User: The target is an acylphosphatase from the Terrabacteria group.

Target sequence: MRRVRVTISGEVQGVGYRYTMQRVAERAGTVGWVRNLRDGRVEAEIEGTDAAVRDVLTWAAEGPRGGYVDDLSVQDLPPIGGDGFEVRRDG

Starting nanobody, numbered sequentially like the target: EVQLVESGGGLVQPGRSLTLSCAASGFIHAISPRGWYRQAPGKQRELVAAISTDGTDYADSVKGRFTISRDNAKNSIYLQMNSLRPEDTALYYCAKLVLIWTYGRTTYRPKYWGQGTQVTVSS

Computed backbone of the complex, before any changes:
């Protein structure tokens, strides 16, 4: 099991990024959360198998059609478990 | 969509200088990461220089000779190429990049490409 904290920069708010990530994360079988930040970035934590996390990160670097991604920062965290993948309140 | 248009290529003698320009149009921030790649005949496309809000990066073969810069007002990047050599002959491409930061390392994933501008360095 692998858990990561991800920060995404670019045109990533108001373009369906969070809700699309939620769908991708659920399909991959990962748990965690995603939220907008006040500075225009998106922040997420993603936990699953190495392959599942890699699949979500591959999508995260592409983003949805309506936006674009400039930067993807990945930081490893200890797994904590949990259920589901939520869209969390803004930070 | 993002469109990238290179210009400024041409035929120059060894030791001379050339400036390439790349104007971005469409939906892209002026500070979005971008770079220059080149492809010599029969070779793979290689990174020449990259620029982002965190700085610049250069291929070893061009350090000290080439300088990447940008003009945010014109949403453009430039490549100043000094002391040109025949081995710099290539099709030069502008690209919009995604920077991936892992363990203090940066890797570049090109996402959008221009159509290229030819630079030929010959006697």
């Amino acid at each position: 099991m692998r858990r990561v904290r991800v920060t995404i920069s670019g045109e990533v708010q108001g373009v369906g990024y969070r809700y699309t990530m939620q769908r991708v994360a659920e399909r991959a079988g990962t748990v965690g959360w995603v939220r907008n930040l006040r500075d225009g970035r998106v922040e997420a934590e993603i936990e699953g198998t190495d392959a599942a996390v890699r699949d979500v990160l591959t999508w995260a670097a592409e983003g949805p059609r309506g936006g674009y991604v400039d930067d993807l920062s990945v930081q490893d965290l200890p797994p904590i478990g949990g259920d589901g993948f939520e869209v969390r309140r803004d930070g | 969509e993002v469109q990238l248009v290179e210009s400024g290529g041409g035929l120059v003698q060894p030791g001379r200088s050339l400036t390439l320009s790349c104007a971005a149009s469409g939906f892209i921030h002026a500070i979005s990461p971008r770079g220059w790649y080149r492809q010599a005949p029969g070779k793979q496309r290689e990174l020449v220089a990259a620029i982002s809000t965190d700085g610049t990066d250069y291929a070893d073969s061009v350090k000290g000779r080439f300088t990447i810069s940008r003009d945010n007002a014109k949403n453009s990047i430039y490549l100043q190429m000094n002391s040109l050599r025949p081995e710099d002959t290539a099709l030069y491409y502008c690209a919009k990049l995604v920077l991936i930061w892992t363990y203090g390392r940066t890797t570049y994933r090109p996402k959008y490409w221009g159509q290229g501008t030819q630079v030929t360095v010959s006697s």

Model: All structures and effects described here are model predictions, and none has been tested by experiment.

User: What does L99Y, in the binder's CDR3 loop, do?

Model: Predicted binding is reduced. Neither the start nor the mutant settles into a reliable position on the target, so contacts cannot explain why. The start remains the working design.

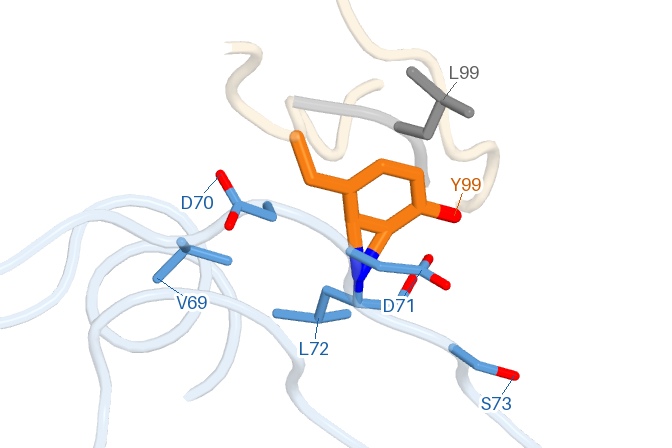
L99Y beside target residues Val69 to Ser73, with the old side chain gray, the new one orange and the target's residues blue. Here and below, any dashes link polar atoms that lie close in one sampled model; the text counts only contacts that most of the models share.

User: What about H29Y in CDR1 together with Y103I in CDR3?

Model: The pair is expected to hurt, and is not kept. The binder's placement is still uncertain, and the effects of the two mutations cannot be separated.

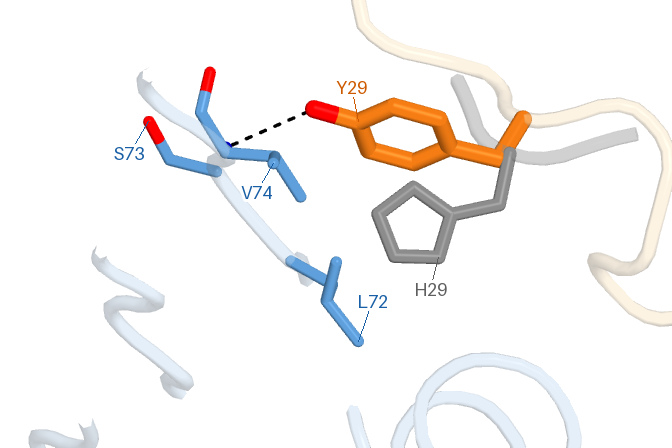
H29Y near target Leu72, Ser73 and Val74, with the old binder laid onto the new pose.

User: And R109V in CDR3?

Model: Predicted binding is essentially unchanged. The valine makes no lasting contact with the target, and the start offers no dependable pose for comparison. The working design keeps Arg109.

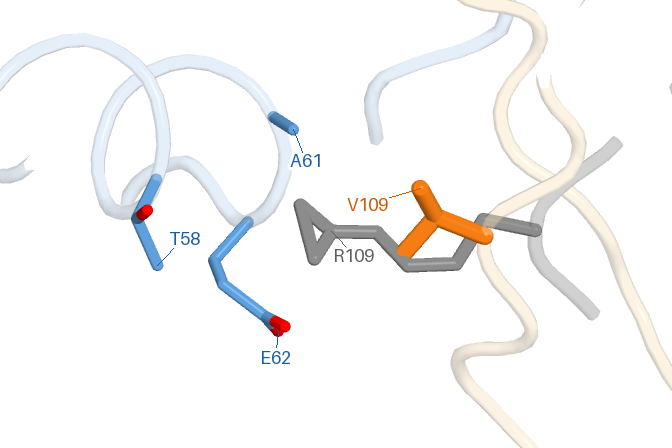
R109V with target Thr58, Ala61 and Glu62.

User: How does L99S fare?

Model: Predicted affinity rises, and this mutant becomes the working design. A defined pose now appears, with the backbone of binder Ser99 hydrogen-bonded to the backbones of target Asp70 and Leu72, much as neighbouring strands pair in a sheet. Those bonds do not involve the side chain, but serine may suit this acidic stretch better than the bulky, largely nonpolar leucine or tyrosine.

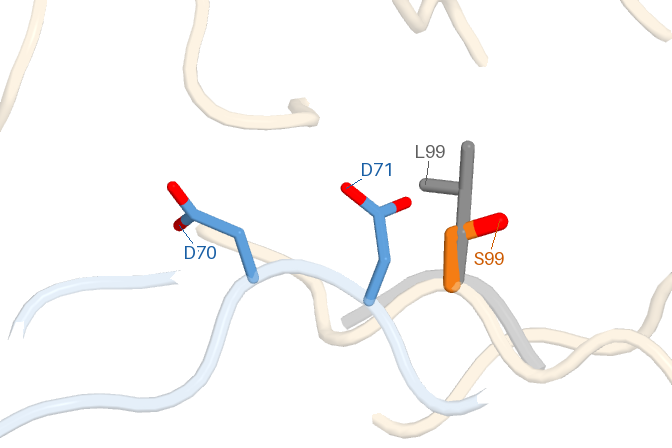
L99S with target Asp70 and Asp71.

User: What happens with L97K and V98H, just before that serine?

Model: The modelled interaction gets much weaker, so both are dropped. In the working design, Leu97 only grazes target Val69 and Asp70, while Val98 rests against target Val69. The mutant loses its defined pose. Charged or polar groups probably match that nonpolar valine poorly, though neither mutation can be blamed alone.

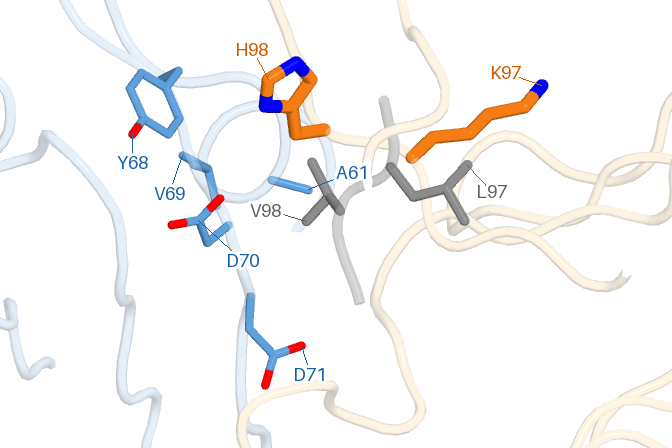
L97K and V98H with target Ala61 and Tyr68 to Asp71.

User: What about W101P, further along CDR3?

Model: Predicted affinity falls sharply, and the mutant is set aside. Binder Trp101 makes backbone hydrogen bonds with target Leu72 and Val74, whereas the mutant cannot be placed reliably. Proline lacks an amide hydrogen to donate and restricts the backbone's shape, so it probably breaks the strand pairing.

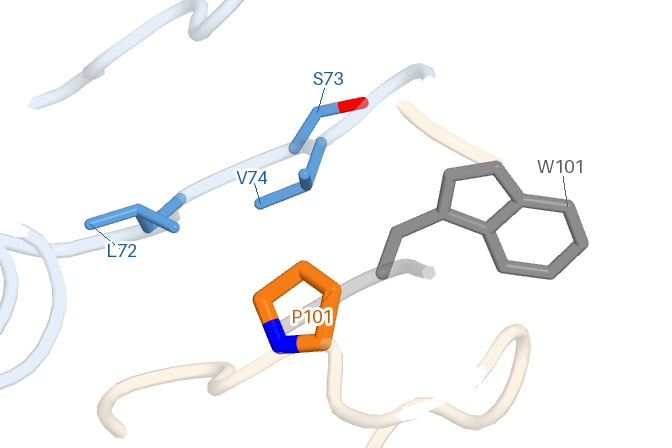
W101P with target Leu72, Ser73 and Val74.

User: And W101K at the same position?

Model: Predicted binding is greatly improved, and Lys101 joins Ser99 in the working design. Lysine keeps the backbone bonds to target Leu72 and Val74 and adds a salt bridge to target Asp71. Binder Ser99 also gains a hydrogen bond and close contact with that aspartate. A flexible, positive side chain seems to suit this acidic strand better than a large aromatic one.

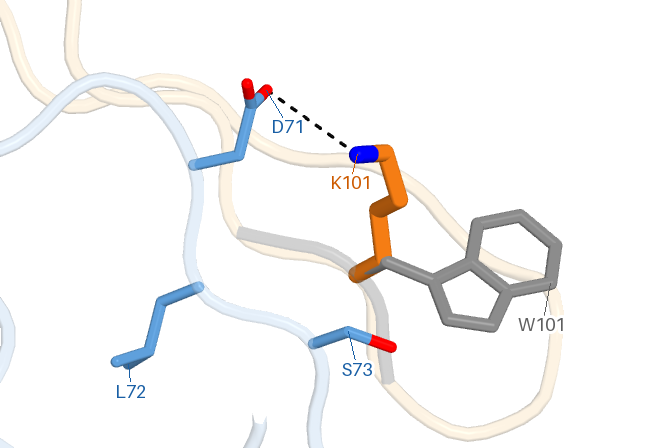
W101K with target Asp71, Leu72 and Ser73.

User: What does V98L do?

Model: It is expected to hurt, so Val98 stays. The valine contacts target Val69, and leucine reaches target Ala61 and Asp71 as well. However, binder Ile100 loses its contact with target Leu72, and binder Arg109 and Lys111 lose their hydrogen bonds to the target helix backbone at Thr58 and Glu62. The extra bulk may nudge CDR3 out of place, costing more elsewhere than it gains locally.

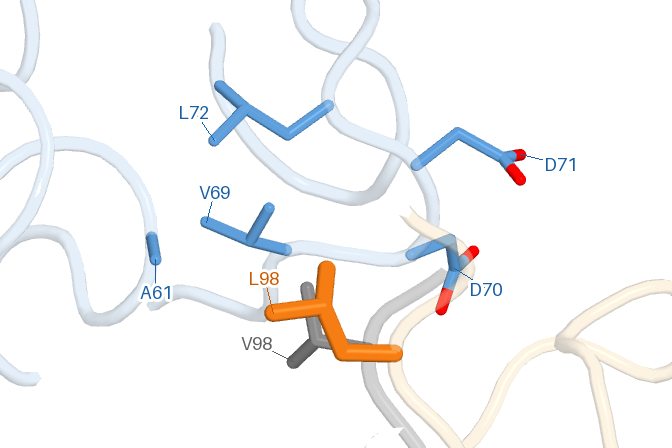
V98L with target Ala61 and Val69 to Leu72.

User: How about F27G in CDR1 with I100D in CDR3?

Model: Predicted binding is greatly reduced, and neither is carried forward. Beforehand, binder Phe27 brushes target Tyr68 and binder Ile100 lies against target Leu72; afterwards there is no dependable pose. Placing a carboxylate against leucine is probably costly, and glycine may loosen CDR1, but their shares of the loss are unknown.

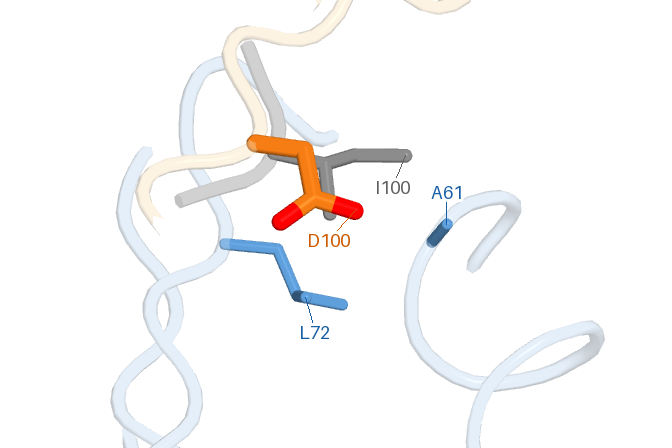
I100D with target Ala61 and Leu72.

User: What is the effect of K101R?

Model: Predicted affinity stays about level, and the working design retains Lys101. Arginine preserves the backbone bonds to target Leu72 and Val74 but lacks the salt bridge to target Asp71. That suggests the bridge itself is dispensable, and that the earlier gain may owe more to general positive charge or to removing tryptophan.

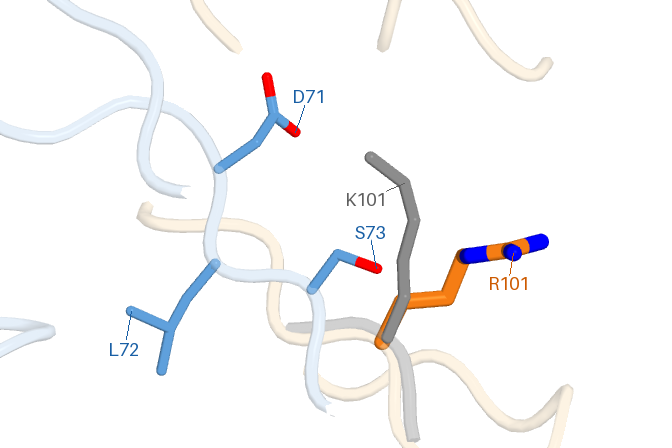
K101R with target Asp71, Leu72 and Ser73.

User: What about H29S combined with L97V?

Model: The modelled interaction gets much stronger, and both enter the working design. Binder His29 leans on target Tyr68 and hydrogen-bonds to it, while Ser29 holds it through a hydrogen bond involving backbone. Binder Phe27 gains contacts with target Glu11 and Gly67. Binder Val97, like the leucine, only skims target Val69 and Asp70. The smaller serine may let CDR1 settle closer, although no mutant isolates either change.

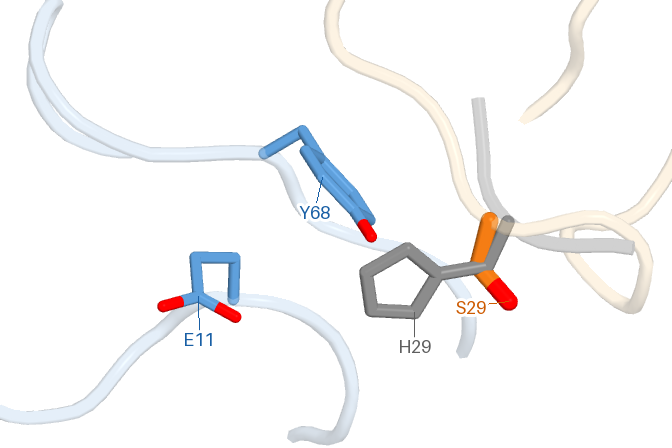
H29S with target Glu11 and Tyr68.

User: And S29I with S32I, both in CDR1?

Model: Predicted affinity falls steeply, so both serines stay. Binder Ser29 and Ser32 hydrogen-bond to target Tyr68 and Asp70 respectively, whereas the isoleucines hardly engage them. Binder Phe27 also loses contact with target Gly67. Binder Asp54 in CDR2 is no longer close to the like-charged target Asp71, but any relief appears too small to compensate. Branched, nonpolar side chains probably fit these polar contacts poorly.

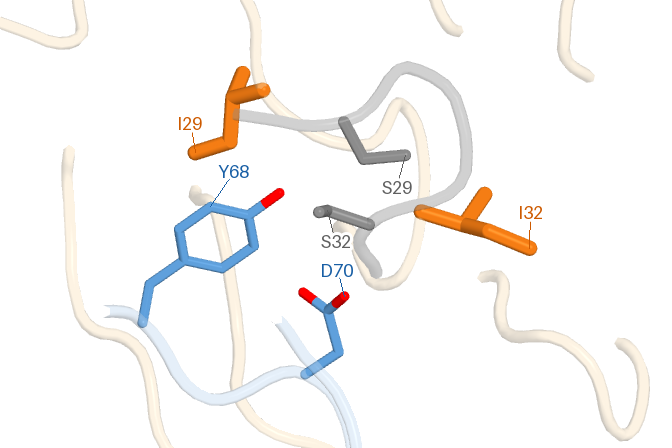
S29I and S32I with target Tyr68 and Asp70.

User: What do T102E and Y103G do together in CDR3?

Model: They are expected to help, and the working design takes both. Binder Thr102 has only a glancing contact with target Val74. Glu102 lies against that valine and forms salt bridges with target Arg2, on a strand, and Arg54, on a helix. Binder Gly103 gives up the tyrosine's hydrogen bond and packing with target Asp76, and merely grazes Val74. The new charge pairs plausibly outweigh that loss, though glycine's flexibility could also contribute.

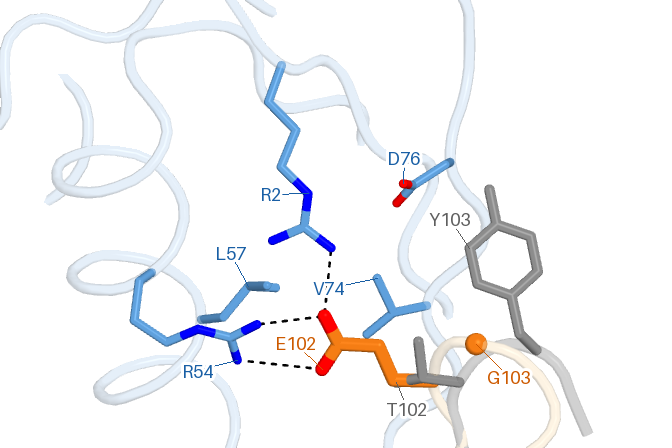
T102E and Y103G with target Arg2, Arg54, Leu57, Val74 and Asp76.

User: How does F27Q compare?

Model: The modelled interaction is about as strong as before, and Phe27 is retained. The phenylalanine touches target Glu11, Gly67 and Tyr68. Glutamine keeps only the Tyr68 contact, and binder Ser29 loses its hydrogen bond to that tyrosine. The contacts do not explain why these losses cost so little.

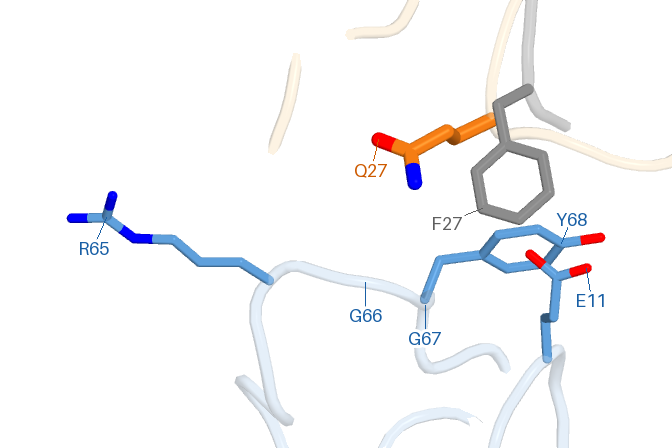
F27Q with target Glu11 and Arg65 to Tyr68.

User: What about S32A in CDR1 with K111T in CDR3?

Model: Predicted binding is reduced, and the pair is dropped. Alanine lacks the hydroxyl with which binder Ser32 can hydrogen-bond to target Asp70. Binder Lys111 makes a salt bridge to target Glu62 and a hydrogen bond to its backbone, while the short, neutral threonine finds no stable partner. Either loss, or both, could account for the result.

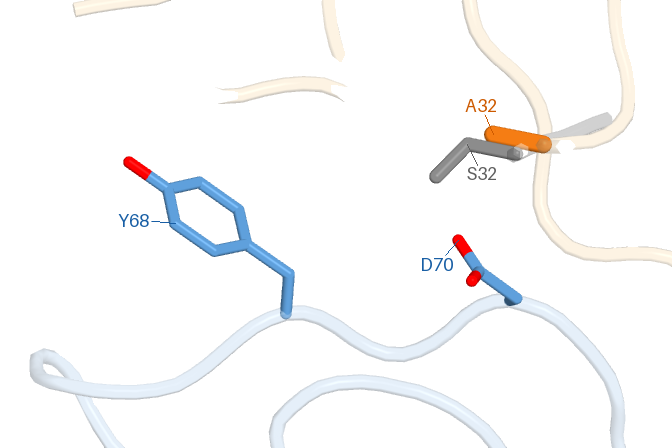
S32A with target Tyr68 and Asp70.

User: And R109K?

Model: Predicted binding is roughly unchanged, so Arg109 stays. Lysine keeps the salt bridge to target Glu62 but not the arginine's hydrogen bond to the backbone of target Thr58, which suggests that bond adds little. Valine was also neutral here, although in a design without a settled pose, so the need for the charge remains open.

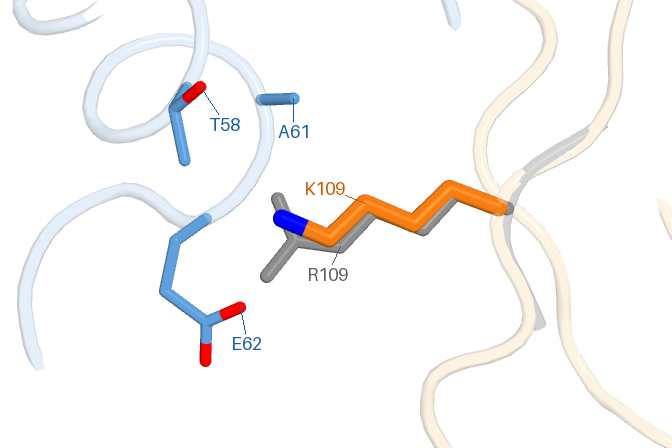
R109K with target Thr58, Ala61 and Glu62.

User: What does S99K do?

Model: Predicted affinity holds about steady, and Ser99 remains. Lysine makes the same backbone bonds to target Asp70 and Leu72. Small size therefore seems unnecessary, at least in this working design. Polarity may be what separates serine and lysine from leucine and tyrosine.

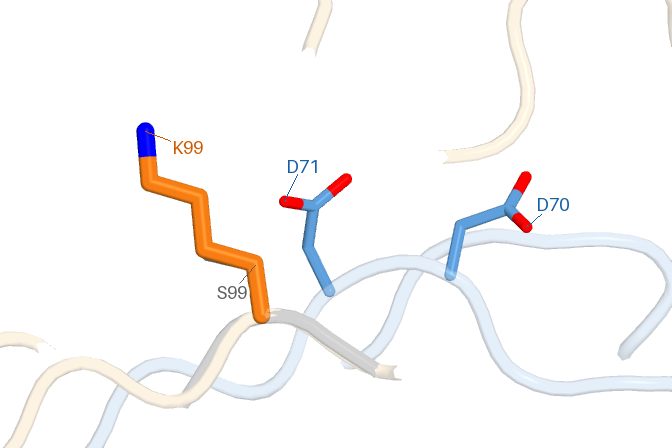
S99K with target Asp70 and Asp71.

User: Which design comes out best overall?

Model: It is the working design carrying H29S, L97V, L99S, W101K, T102E and Y103G. Its predicted binding is greatly improved over the start, and its interface is modelled with confidence.

Its sequence is: EVQLVESGGGLVQPGRSLTLSCAASGFISAISPRGWYRQAPGKQRELVAAISTDGTDYADSVKGRFTISRDNAKNSIYLQMNSLRPEDTALYYCAKVVSIKEGGRTTYRPKYWGQGTQVTVSS

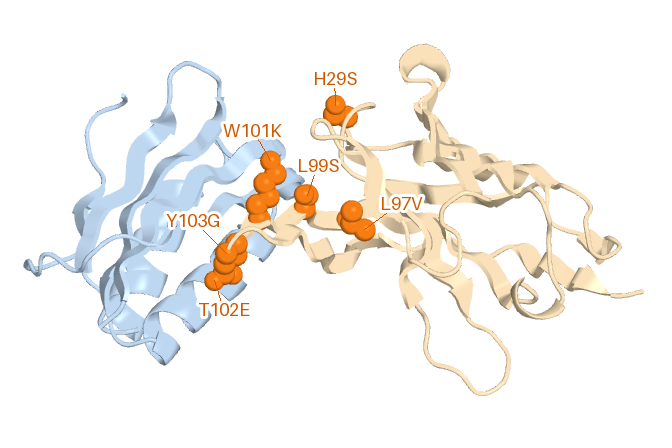
The whole final complex, with the target pale blue, the binder pale orange and the side chains that differ from the start as orange spheres.

User: What does this target want from a binder?

Model: The predictions favor a CDR3 that pairs with the target's strand, using the backbones of binder residues 99 and 101 to bond with target Asp70, Leu72 and Val74. Serine or lysine suits position 99, and lysine or arginine suits 101. These alternate with nonpolar contacts, binder Val98 on target Val69 and binder Ile100 on target Leu72.

Around that core, the favored design matches charges. Binder Glu102 meets target Arg2 and Arg54, binder Lys96 meets target Asp70, and binder Arg109 and Lys111 meet target Glu62, though no single bridge is shown to be essential. In CDR1, small polar residues at 29 and 32 are favored beside target Tyr68 and Asp70, while position 27 accepts phenylalanine or glutamine.

In the binder, the predictions argue against proline or tryptophan at 101, leucine or tyrosine at 99, and even the modest extra bulk of leucine at 98. With less certainty, because the mutations come in pairs, they also disfavor aspartate at 100, isoleucines at 29 and 32, charged or polar replacements at 97 and 98, and giving up the polar contacts at 32 and 111.